Scientist: The chemical problem at this site is that it asks for two things at once. Aromatic and aliphatic side chains offer a greasy surface, but a serine, acidic and basic groups and exposed backbone sit right beside them. A binder has to cover the first without stranding the second. The target is micrococcal nuclease from Flavobacterium, an enzyme that cuts nucleic acids; the sequence may be one domain of it.

Target sequence: MKKNLLLLFLVFASVVSAQEATPTIENINSFEGKTITICEKVTGVHETKGENVILNFGKAYPNNAFSIIIFKRDREKFSYNPLEFLNEKTICITGTVIMYKGKPEIVIKYESEIVIK

The binder is a nanobody, numbered sequentially along its chain rather than by an antibody scheme.

Starting binder sequence: EVQLVESGGGVVQPGGSLRLSCAASGSTFTILNSAWYRQAPGKQRELVALIQPAGNTASADSVKGRFTISRVNAKDTVYLQMNSLRPEDTALYYCYMSVLLRGRPVKYWGQGTLVTVSS

Predicted complex (target, then binder):
Amino acid sequence: MKKNLLLLFLVFASVVSAQEATPTIENINSFEGKTITICEKVTGVHETKGENVILNFGKAYPNNAFSIIIFKRDREKFSYNPLEFLNEKTICITGTVIMYKGKPEIVIKYESEIVIK
Amino acid sequence: EVQLVESGGGVVQPGGSLRLSCAASGSTFTILNSAWYRQAPGKQRELVALIQPAGNTASADSVKGRFTISRVNAKDTVYLQMNSLRPEDTALYYCYMSVLLRGRPVKYWGQGTLVTVSS
């Protein structure tokens, strides 16, 4: 008496939660359009003709990995001058990554989006 | 309305220490950033030290390693511990707070406390 063994292929659909990589200088380009928190040392500061503040991260400009920009209207709301106070400090930035002239950039509107380490 | 009252200024010899206090009082408020500024005669007011709501701190390069800002939330009081004082630290020291008052951020300044470093 031989019973035919039906091989039931149970496809286990594992729900694998995609682990997002921690944002870094090395991978920030892959975060375009996403809101992230990234913690890095400010390696350069610049004031534009329009009095906006740019903070650069990674290598020196023009080889920096990414920047943040604080527009004039928003820098005026800060408790401190970000052009003077943040250079060479390690800060954590929360914001949305955009691409500007081929480089990642984060627009900062509120001083709470910058945590100084 | 909120009022900031500084205390702890005085005359001290070079190498000495002082501790400044700034107490906030008034209407119901939530303190956001707190800071100490200073202004020496003939100079612009400069930021000395900052403490953020989460307790993170930063200081100006000119005082790094010598001055420490701290906060006691239960007393709505911010402190500046000043060590290894130098004649160039002589200034009027101002407390600054950004507070949330009735859902709006408002900036307050104290009246200042004088620190003189001289022999």

Which residues meet at the start?

Colleague: On the target, Tyr80, Phe85 and Ile116 supply much of the greasy surface, with Ser79, Lys89 and Glu111 close by. The binder reaches them through its three CDR loops and two framework residues, Tyr37 and Leu47. The structures and the outcomes alike are computed: we are discussing forecast shifts in binding, and no one has measured them. The starting design is the first incumbent.

Scientist: Take Leu50Phe first, in the binder's CDR2. It trades an aliphatic side chain for an aromatic one.

Colleague: It is far inferior by the score, so Leu50 stays. In the incumbent, Leu50 packs against the target's Tyr80 and Phe85. With Phe50 the model finds no placement it trusts, so the new contacts can't be read. The larger, rigid ring may simply be too big for the space leucine fills.

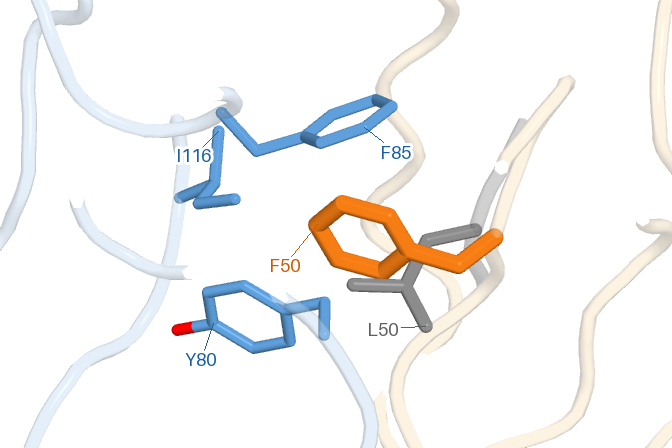
Leu50Phe in close-up, with the old side chain in gray, the new one in orange and the target's Tyr80, Phe85 and Ile116 in blue. In every panel, a dashed line is a polar contact in that particular model; a bond that most other predictions lack is treated as absent in the text.

Scientist: What about Asn56Ser, also in CDR2? Serine is smaller but still polar.

Colleague: This substitution is predicted to be very harmful, and the incumbent is unchanged. Asn56 rests on the target's Val115, and its side chain hydrogen-bonds to the backbone of Ile116. The serine version has no reliable predicted pose. Serine can hydrogen-bond too, but it is shorter, so it may not manage both the reach and the packing.

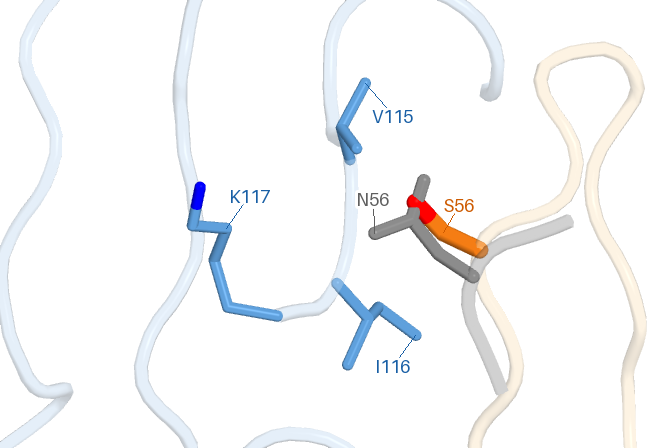
Asn56Ser in close-up, with the target's Val115, Ile116 and Lys117.

Scientist: Then Asn56Val, which gives up polarity for a greasy side chain near a greasy strand.

Colleague: It is a much poorer predicted binder, and Asn56 is retained. The incumbent's contacts here are the packing on the target's Val115 and the side-chain hydrogen bond to the backbone of Ile116. Valine can't make that bond, which is a likely reason for the loss, though the model offers no dependable view of Val56 in place.

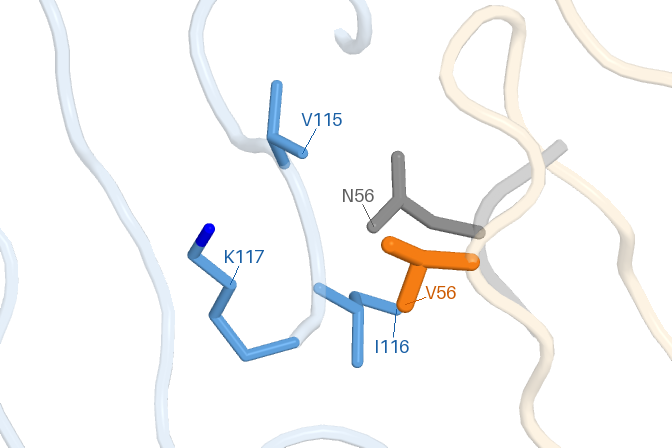
Asn56Val in close-up, with the target's Val115, Ile116 and Lys117.

Scientist: Back at position 50, Leu50Ile keeps the same atoms and only moves the branch.

Colleague: It is inferior by the score, clearly though not drastically, and the incumbent keeps leucine. Leu50 lies against the target's Tyr80 and Phe85; where Ile50 would sit is left uncertain. Size and greasiness are matched, so the inference is that shape matters: isoleucine branches closer to the backbone.

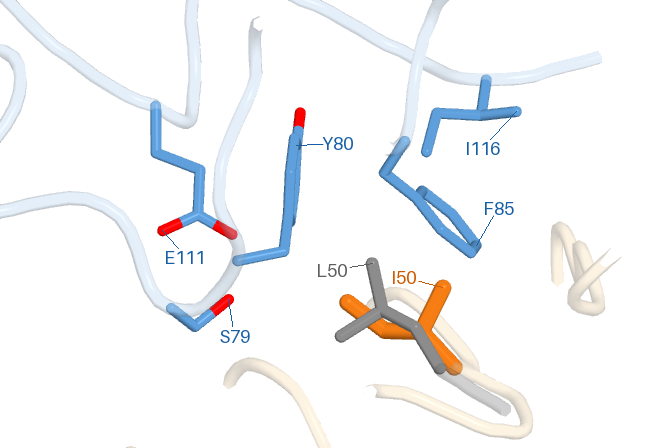
Leu50Ile in close-up, with the target's Ser79, Tyr80, Phe85, Glu111 and Ile116.

Scientist: In CDR3, consider Tyr96Trp, one aromatic side chain for a bulkier one.

Colleague: That trial comes out far inferior by the score, so Tyr96 remains. Tyr96 packs on the target's Ser79 and hydrogen-bonds to it. No trustworthy pose emerges for the tryptophan. Its double ring is larger than tyrosine's single one, and the space beside Ser79 may not admit it.

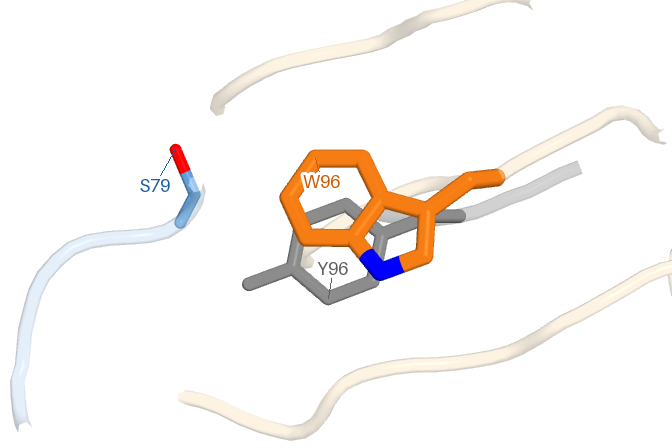
Tyr96Trp in close-up, with the target's Ser79.

Scientist: And Asn56Pro? Proline is compact, but it stiffens the chain.

Colleague: It is predicted to be severely harmful; the incumbent holds. Asn56 contributes packing on the target's Val115 and a side-chain hydrogen bond to the backbone of Ile116. Proline's side chain can't hydrogen-bond, and its ring restricts the loop, so either effect could be to blame. The prediction for Pro56 is too unsure to separate them.

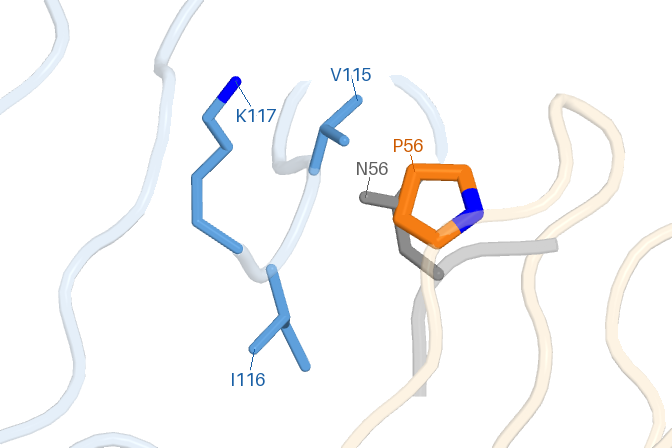
Asn56Pro in close-up, with the target's Val115, Ile116 and Lys117.

Scientist: Tyr96Ser goes the other way from tryptophan: it keeps a hydroxyl and drops the ring.

Colleague: It is a far poorer predicted binder, and tyrosine stays in the incumbent. Tyr96 both packs on and hydrogen-bonds to the target's Ser79. The model can't place the serine version with confidence. A plausible reading is that a small side chain leaves empty the space the ring had filled, hydroxyl or not.

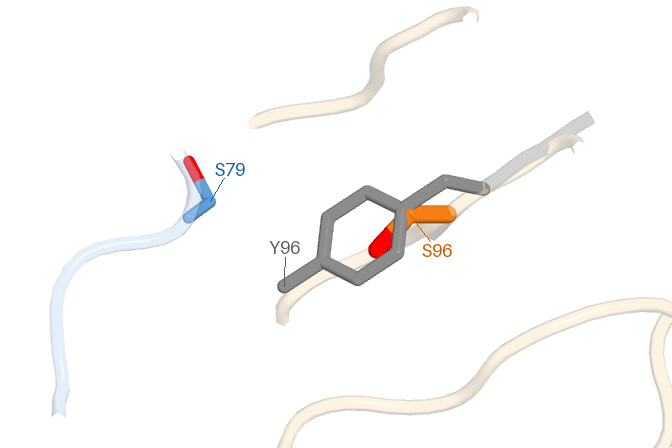
Tyr96Ser in close-up, with the target's Ser79.

Scientist: CDR1 now: Asn33Arg. A positive charge might appeal to the acidic side of this site.

Colleague: The score puts it far below the incumbent, which keeps Asn33. That asparagine hydrogen-bonds to the target's Ser79 and Glu111 and packs on Ser79. Arginine's charge is opposite to that of Glu111, so charge alone doesn't account for the failure. Its much greater length and bulk may, but the arginine has no settled position to check.

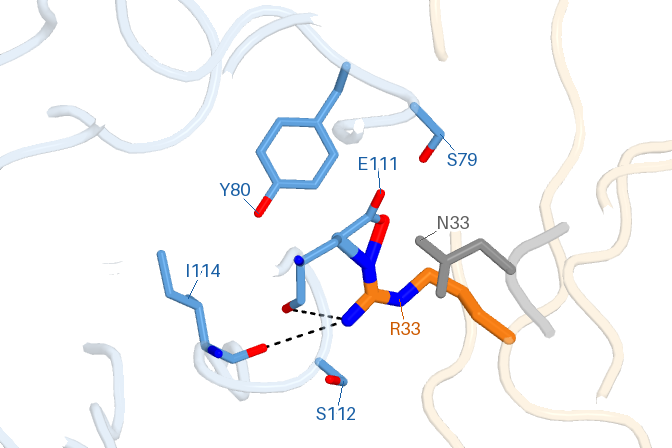
Asn33Arg in close-up, with the target's Ser79, Tyr80, Glu111, Ser112 and Ile114.

Scientist: Asn33Ile instead, with no charge and no polarity?

Colleague: It is inferior by the score, by a plain margin rather than a huge one, so Asn33 survives. The incumbent's side chain is hydrogen-bonded to the target's Ser79 and Glu111. Isoleucine can form neither bond, and leaving those polar groups unpaired is a reasonable explanation. How Ile33 would actually sit remains unclear.

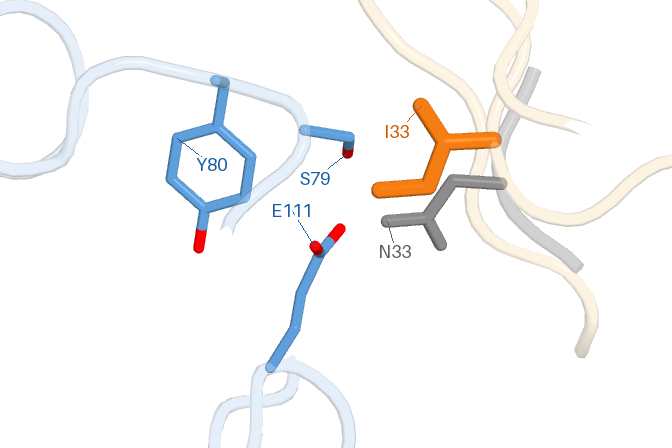
Asn33Ile in close-up, with the target's Ser79, Tyr80 and Glu111.

Scientist: Asn33Asp is nearly the same size as the asparagine, but carries a negative charge.

Colleague: It is predicted to be very harmful and isn't carried forward. Asn33 touches the target's Ser79 and hydrogen-bonds to both Ser79 and Glu111. An aspartate there would bring a negative charge up to the negative Glu111, and repulsion is the likely cost. Again, the model commits to no particular pose.

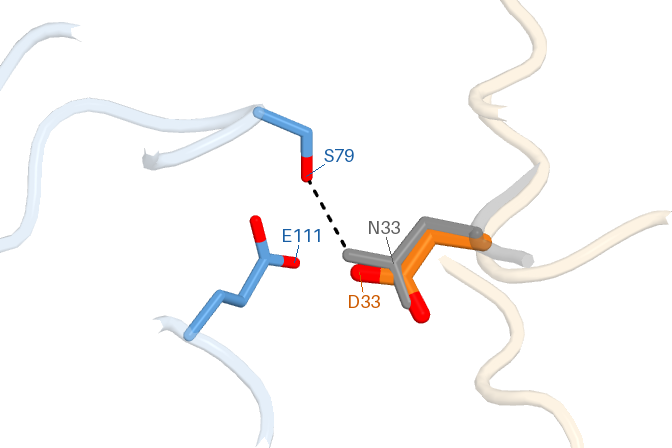
Asn33Asp in close-up, with the target's Ser79 and Glu111.

Scientist: At position 96 there is also Tyr96Phe, which keeps the ring and removes only the hydroxyl.

Colleague: This one is superior by the score, and Phe96 enters the incumbent. Tyr96 packed on the target's Ser79 and hydrogen-bonded to it; Phe96 keeps the packing and loses the bond. On contacts alone that looks like a loss. One inference is that the hydroxyl's bond didn't repay the cost of stripping water from it, while the ring did the useful work.

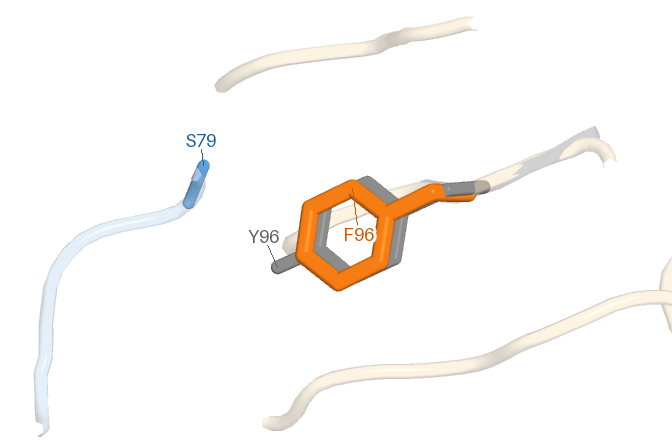
Tyr96Phe in close-up, with the target's Ser79.

Scientist: With Phe96 in place, does Leu50Val fare any differently from the earlier changes at 50?

Colleague: No, it is far inferior by the score, and the incumbent keeps Leu50 alongside Phe96. Leu50 still packs on the target's Tyr80 and Phe85. Valine is greasy but shorter, so it probably covers those two rings less well. Its modelled position isn't firm enough to confirm that.

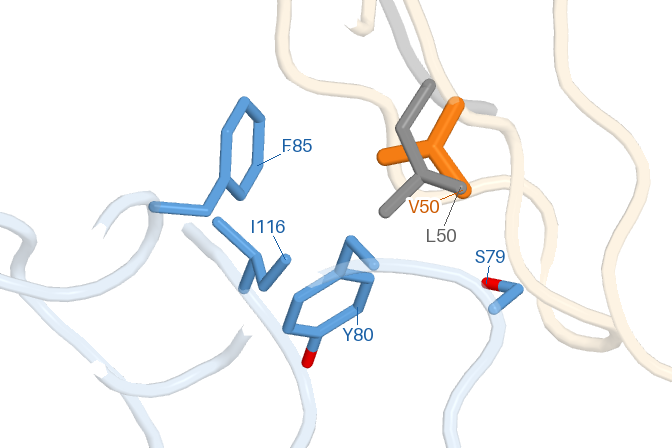
Leu50Val in close-up, with the target's Ser79, Tyr80, Phe85 and Ile116.

Scientist: Elsewhere in CDR2, Ala58Gln swaps a tiny side chain for a long polar one.

Colleague: It is a much poorer predicted binder, so Ala58 stays. The alanine packs against the target's Phe85, Lys89 and Ile116. Glutamine is much larger and polar, and a spot that holds a methyl group may have no room for it. The model gives no sound pose for Gln58.

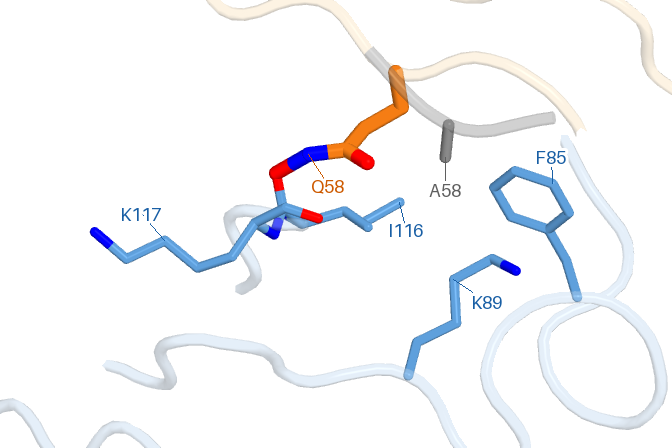
Ala58Gln in close-up, with the target's Phe85, Lys89, Ile116 and Lys117.

Scientist: Ser98Asp, in CDR3, puts a negative charge on a small side chain.

Colleague: It is predicted to be strongly harmful, and Ser98 is kept. The serine makes only glancing contact with the target's Ser79 and Glu111, so there is little for the substitution to break. The added charge lies near Glu111, which is also negative, and repulsion could explain the drop. The aspartate's placement is itself in doubt.

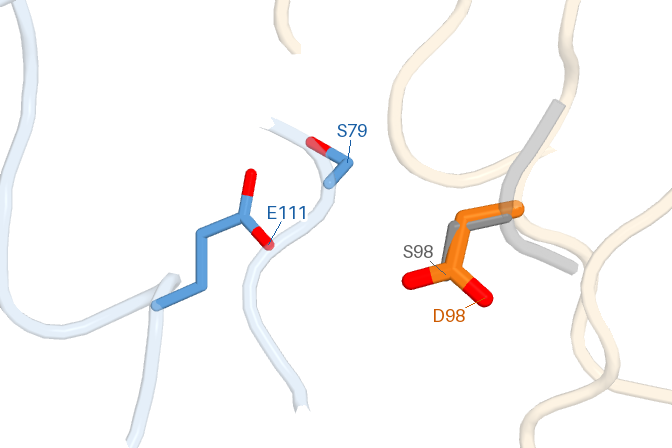
Ser98Asp in close-up, with the target's Ser79 and Glu111.

Scientist: Then Ser98Gly, which adds no charge and just removes the side chain?

Colleague: It also ranks far below the incumbent, so serine remains. Given how lightly Ser98 brushes the target's Ser79 and Glu111, the contacts don't explain so large a fall. Charge can't be the reason here. Glycine makes a chain more flexible, which might loosen the loop, but with no credible pose that is only a possibility.

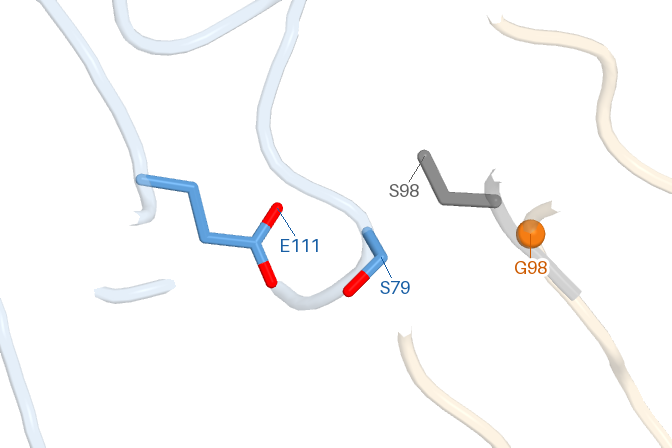
Ser98Gly in close-up, with the target's Ser79 and Glu111.

Scientist: Position 96 again, from the new incumbent: Phe96Val, greasy but without a ring.

Colleague: It is far inferior by the score; Phe96 stays. This time the contacts can be read. Val96 still packs on the target's Ser79, but the binder's Asn33 loses its hydrogen bond to Ser79 and its packing there, and Asn56 comes off Val115. There are gains: Asn33 packs on Glu111, Ser98 hydrogen-bonds to Glu111 and Pro105 packs on Tyr110. They evidently don't compensate in the prediction. The smaller side chain probably fills the space less well than the ring.

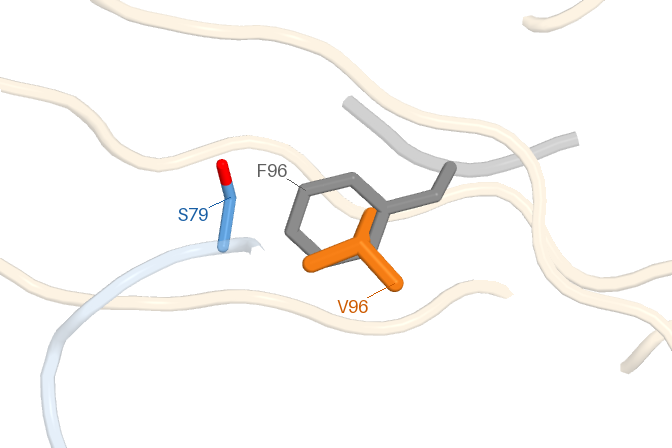
Phe96Val in close-up, with the target's Ser79.

Scientist: Ala58Gly trims position 58 down to no side chain at all.

Colleague: It is a better predicted binder, and the incumbent now carries Gly58 as well as Phe96. Ala58 packed on the target's Phe85, Lys89 and Ile116, whereas Gly58 only grazes them. In exchange, the backbone of the neighbouring Ser59 gains a hydrogen bond to Lys89. Perhaps the smaller residue lets the chain settle closer, though that is an inference.

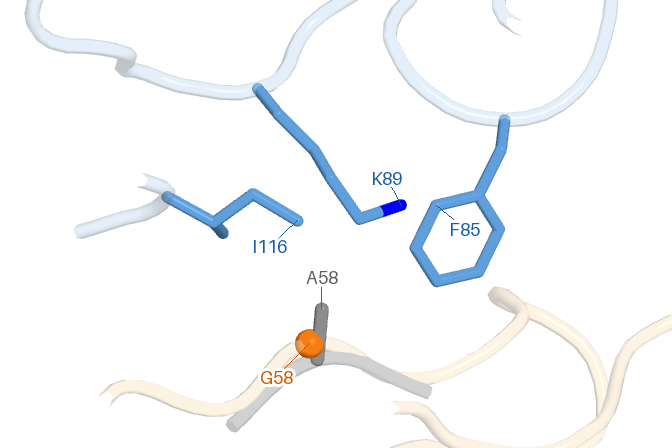
Ala58Gly in close-up, with the target's Phe85, Lys89 and Ile116.

Scientist: And that neighbour, with Ser59Asn: a larger polar side chain next to the glycine?

Colleague: It is predicted to be harmless, scoring about level with the incumbent, so it isn't adopted. The hydrogen bond to the target's Lys89 comes from the backbone of residue 59 and is there with either side chain. That fits a result with almost no change.

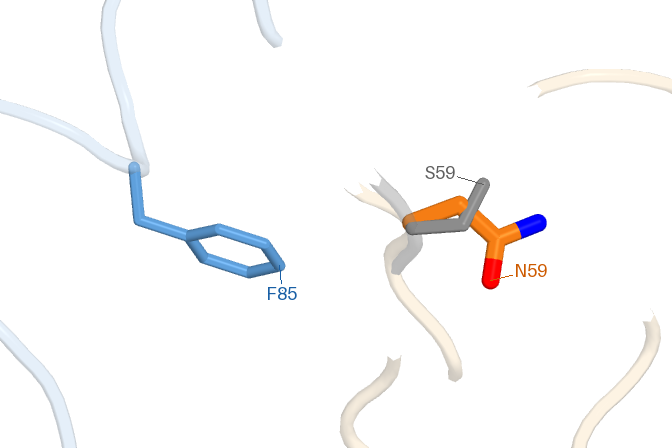
Ser59Asn in close-up, with the target's Phe85.

Scientist: Gly58Leu would refill position 58 with a sizeable greasy side chain, facing a greasy surface.

Colleague: It is far inferior by the score, and Gly58 is retained. Leu58 does pack on the target's Tyr80, Phe85 and Ile116, where the glycine had only light contact. But the binder's Leu50 leaves Phe85 for Ser79, and Asn33 loses both its hydrogen bond to Ser79 and its packing there. Asn56 gains packing on Ile116, while the binder's Lys64 ends up near Lys89, positive against positive. The likely lesson is that bulk at 58 displaces neighbours that were already well placed.

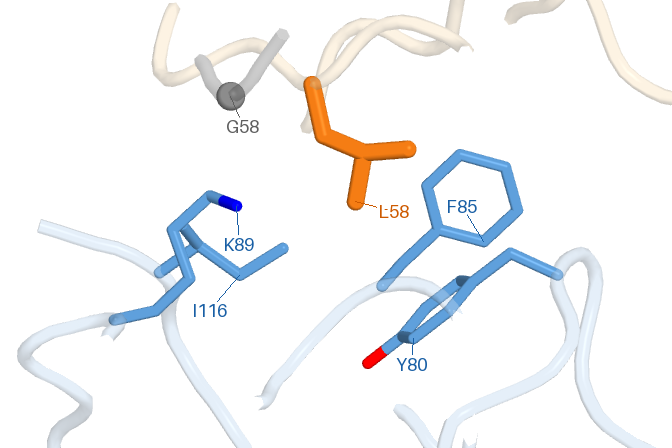
Gly58Leu in close-up, with the target's Tyr80, Phe85, Lys89 and Ile116.

Scientist: So which design stands as the overall best?

Colleague: The one with Tyr96Phe and Ala58Gly together. It is far superior to the starting design by the score, and its interface is modelled with confidence.

Final binder sequence: EVQLVESGGGVVQPGGSLRLSCAASGSTFTILNSAWYRQAPGKQRELVALIQPAGNTGSADSVKGRFTISRVNAKDTVYLQMNSLRPEDTALYYCFMSVLLRGRPVKYWGQGTLVTVSS

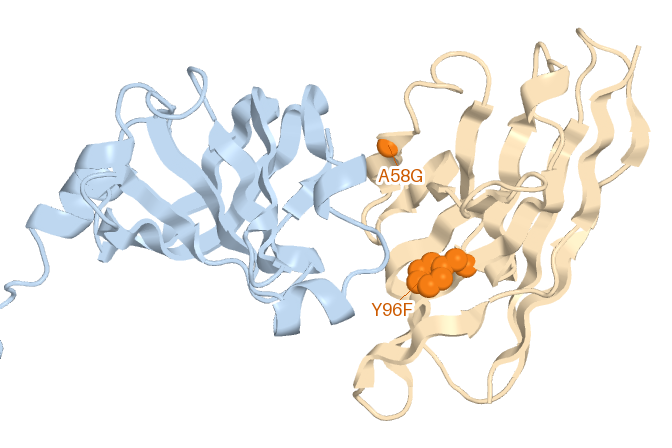
The whole final complex, with the target in pale blue, the binder in pale orange and the side chains that differ from the start as orange spheres.

Scientist: What does this target want from a binder, then?

Colleague: The predictions favor a close fit over added bulk or charge. At 96, facing the target's Ser79, they favor a single plain ring: phenylalanine beats tyrosine, while tryptophan, serine and valine all fall well short. At 50, against Tyr80 and Phe85, they favor leucine over phenylalanine, isoleucine and valine.

Scientist: And the polar positions?

Colleague: At 33, beside Ser79 and Glu111, a neutral side chain that can hydrogen-bond is favored; arginine, aspartate and isoleucine all lose. At 56, asparagine packs on Val115 and bonds to the backbone of Ile116, and serine, valine and proline don't replace it. Position 58 wants to be tiny: glycine is better than alanine, and glutamine and leucine are much worse. Position 59 tolerates asparagine, since its backbone makes the bond.

Scientist: Where is the advice weaker?

Colleague: At 98, keep the serine, though its contacts don't say why. Gln52, which hydrogen-bonds to the backbone of the target's Ile114 and Ile116, and the framework residues Tyr37 and Leu47 look useful but were never varied. Lys107 hydrogen-bonds to the backbone of Glu76 and Phe78 in the final model, but not in the starting one, and no single substitution can be credited with that. In general, avoid bulk at 58, a negative charge near Glu111, and trading a well-fitted side chain for a merely similar one.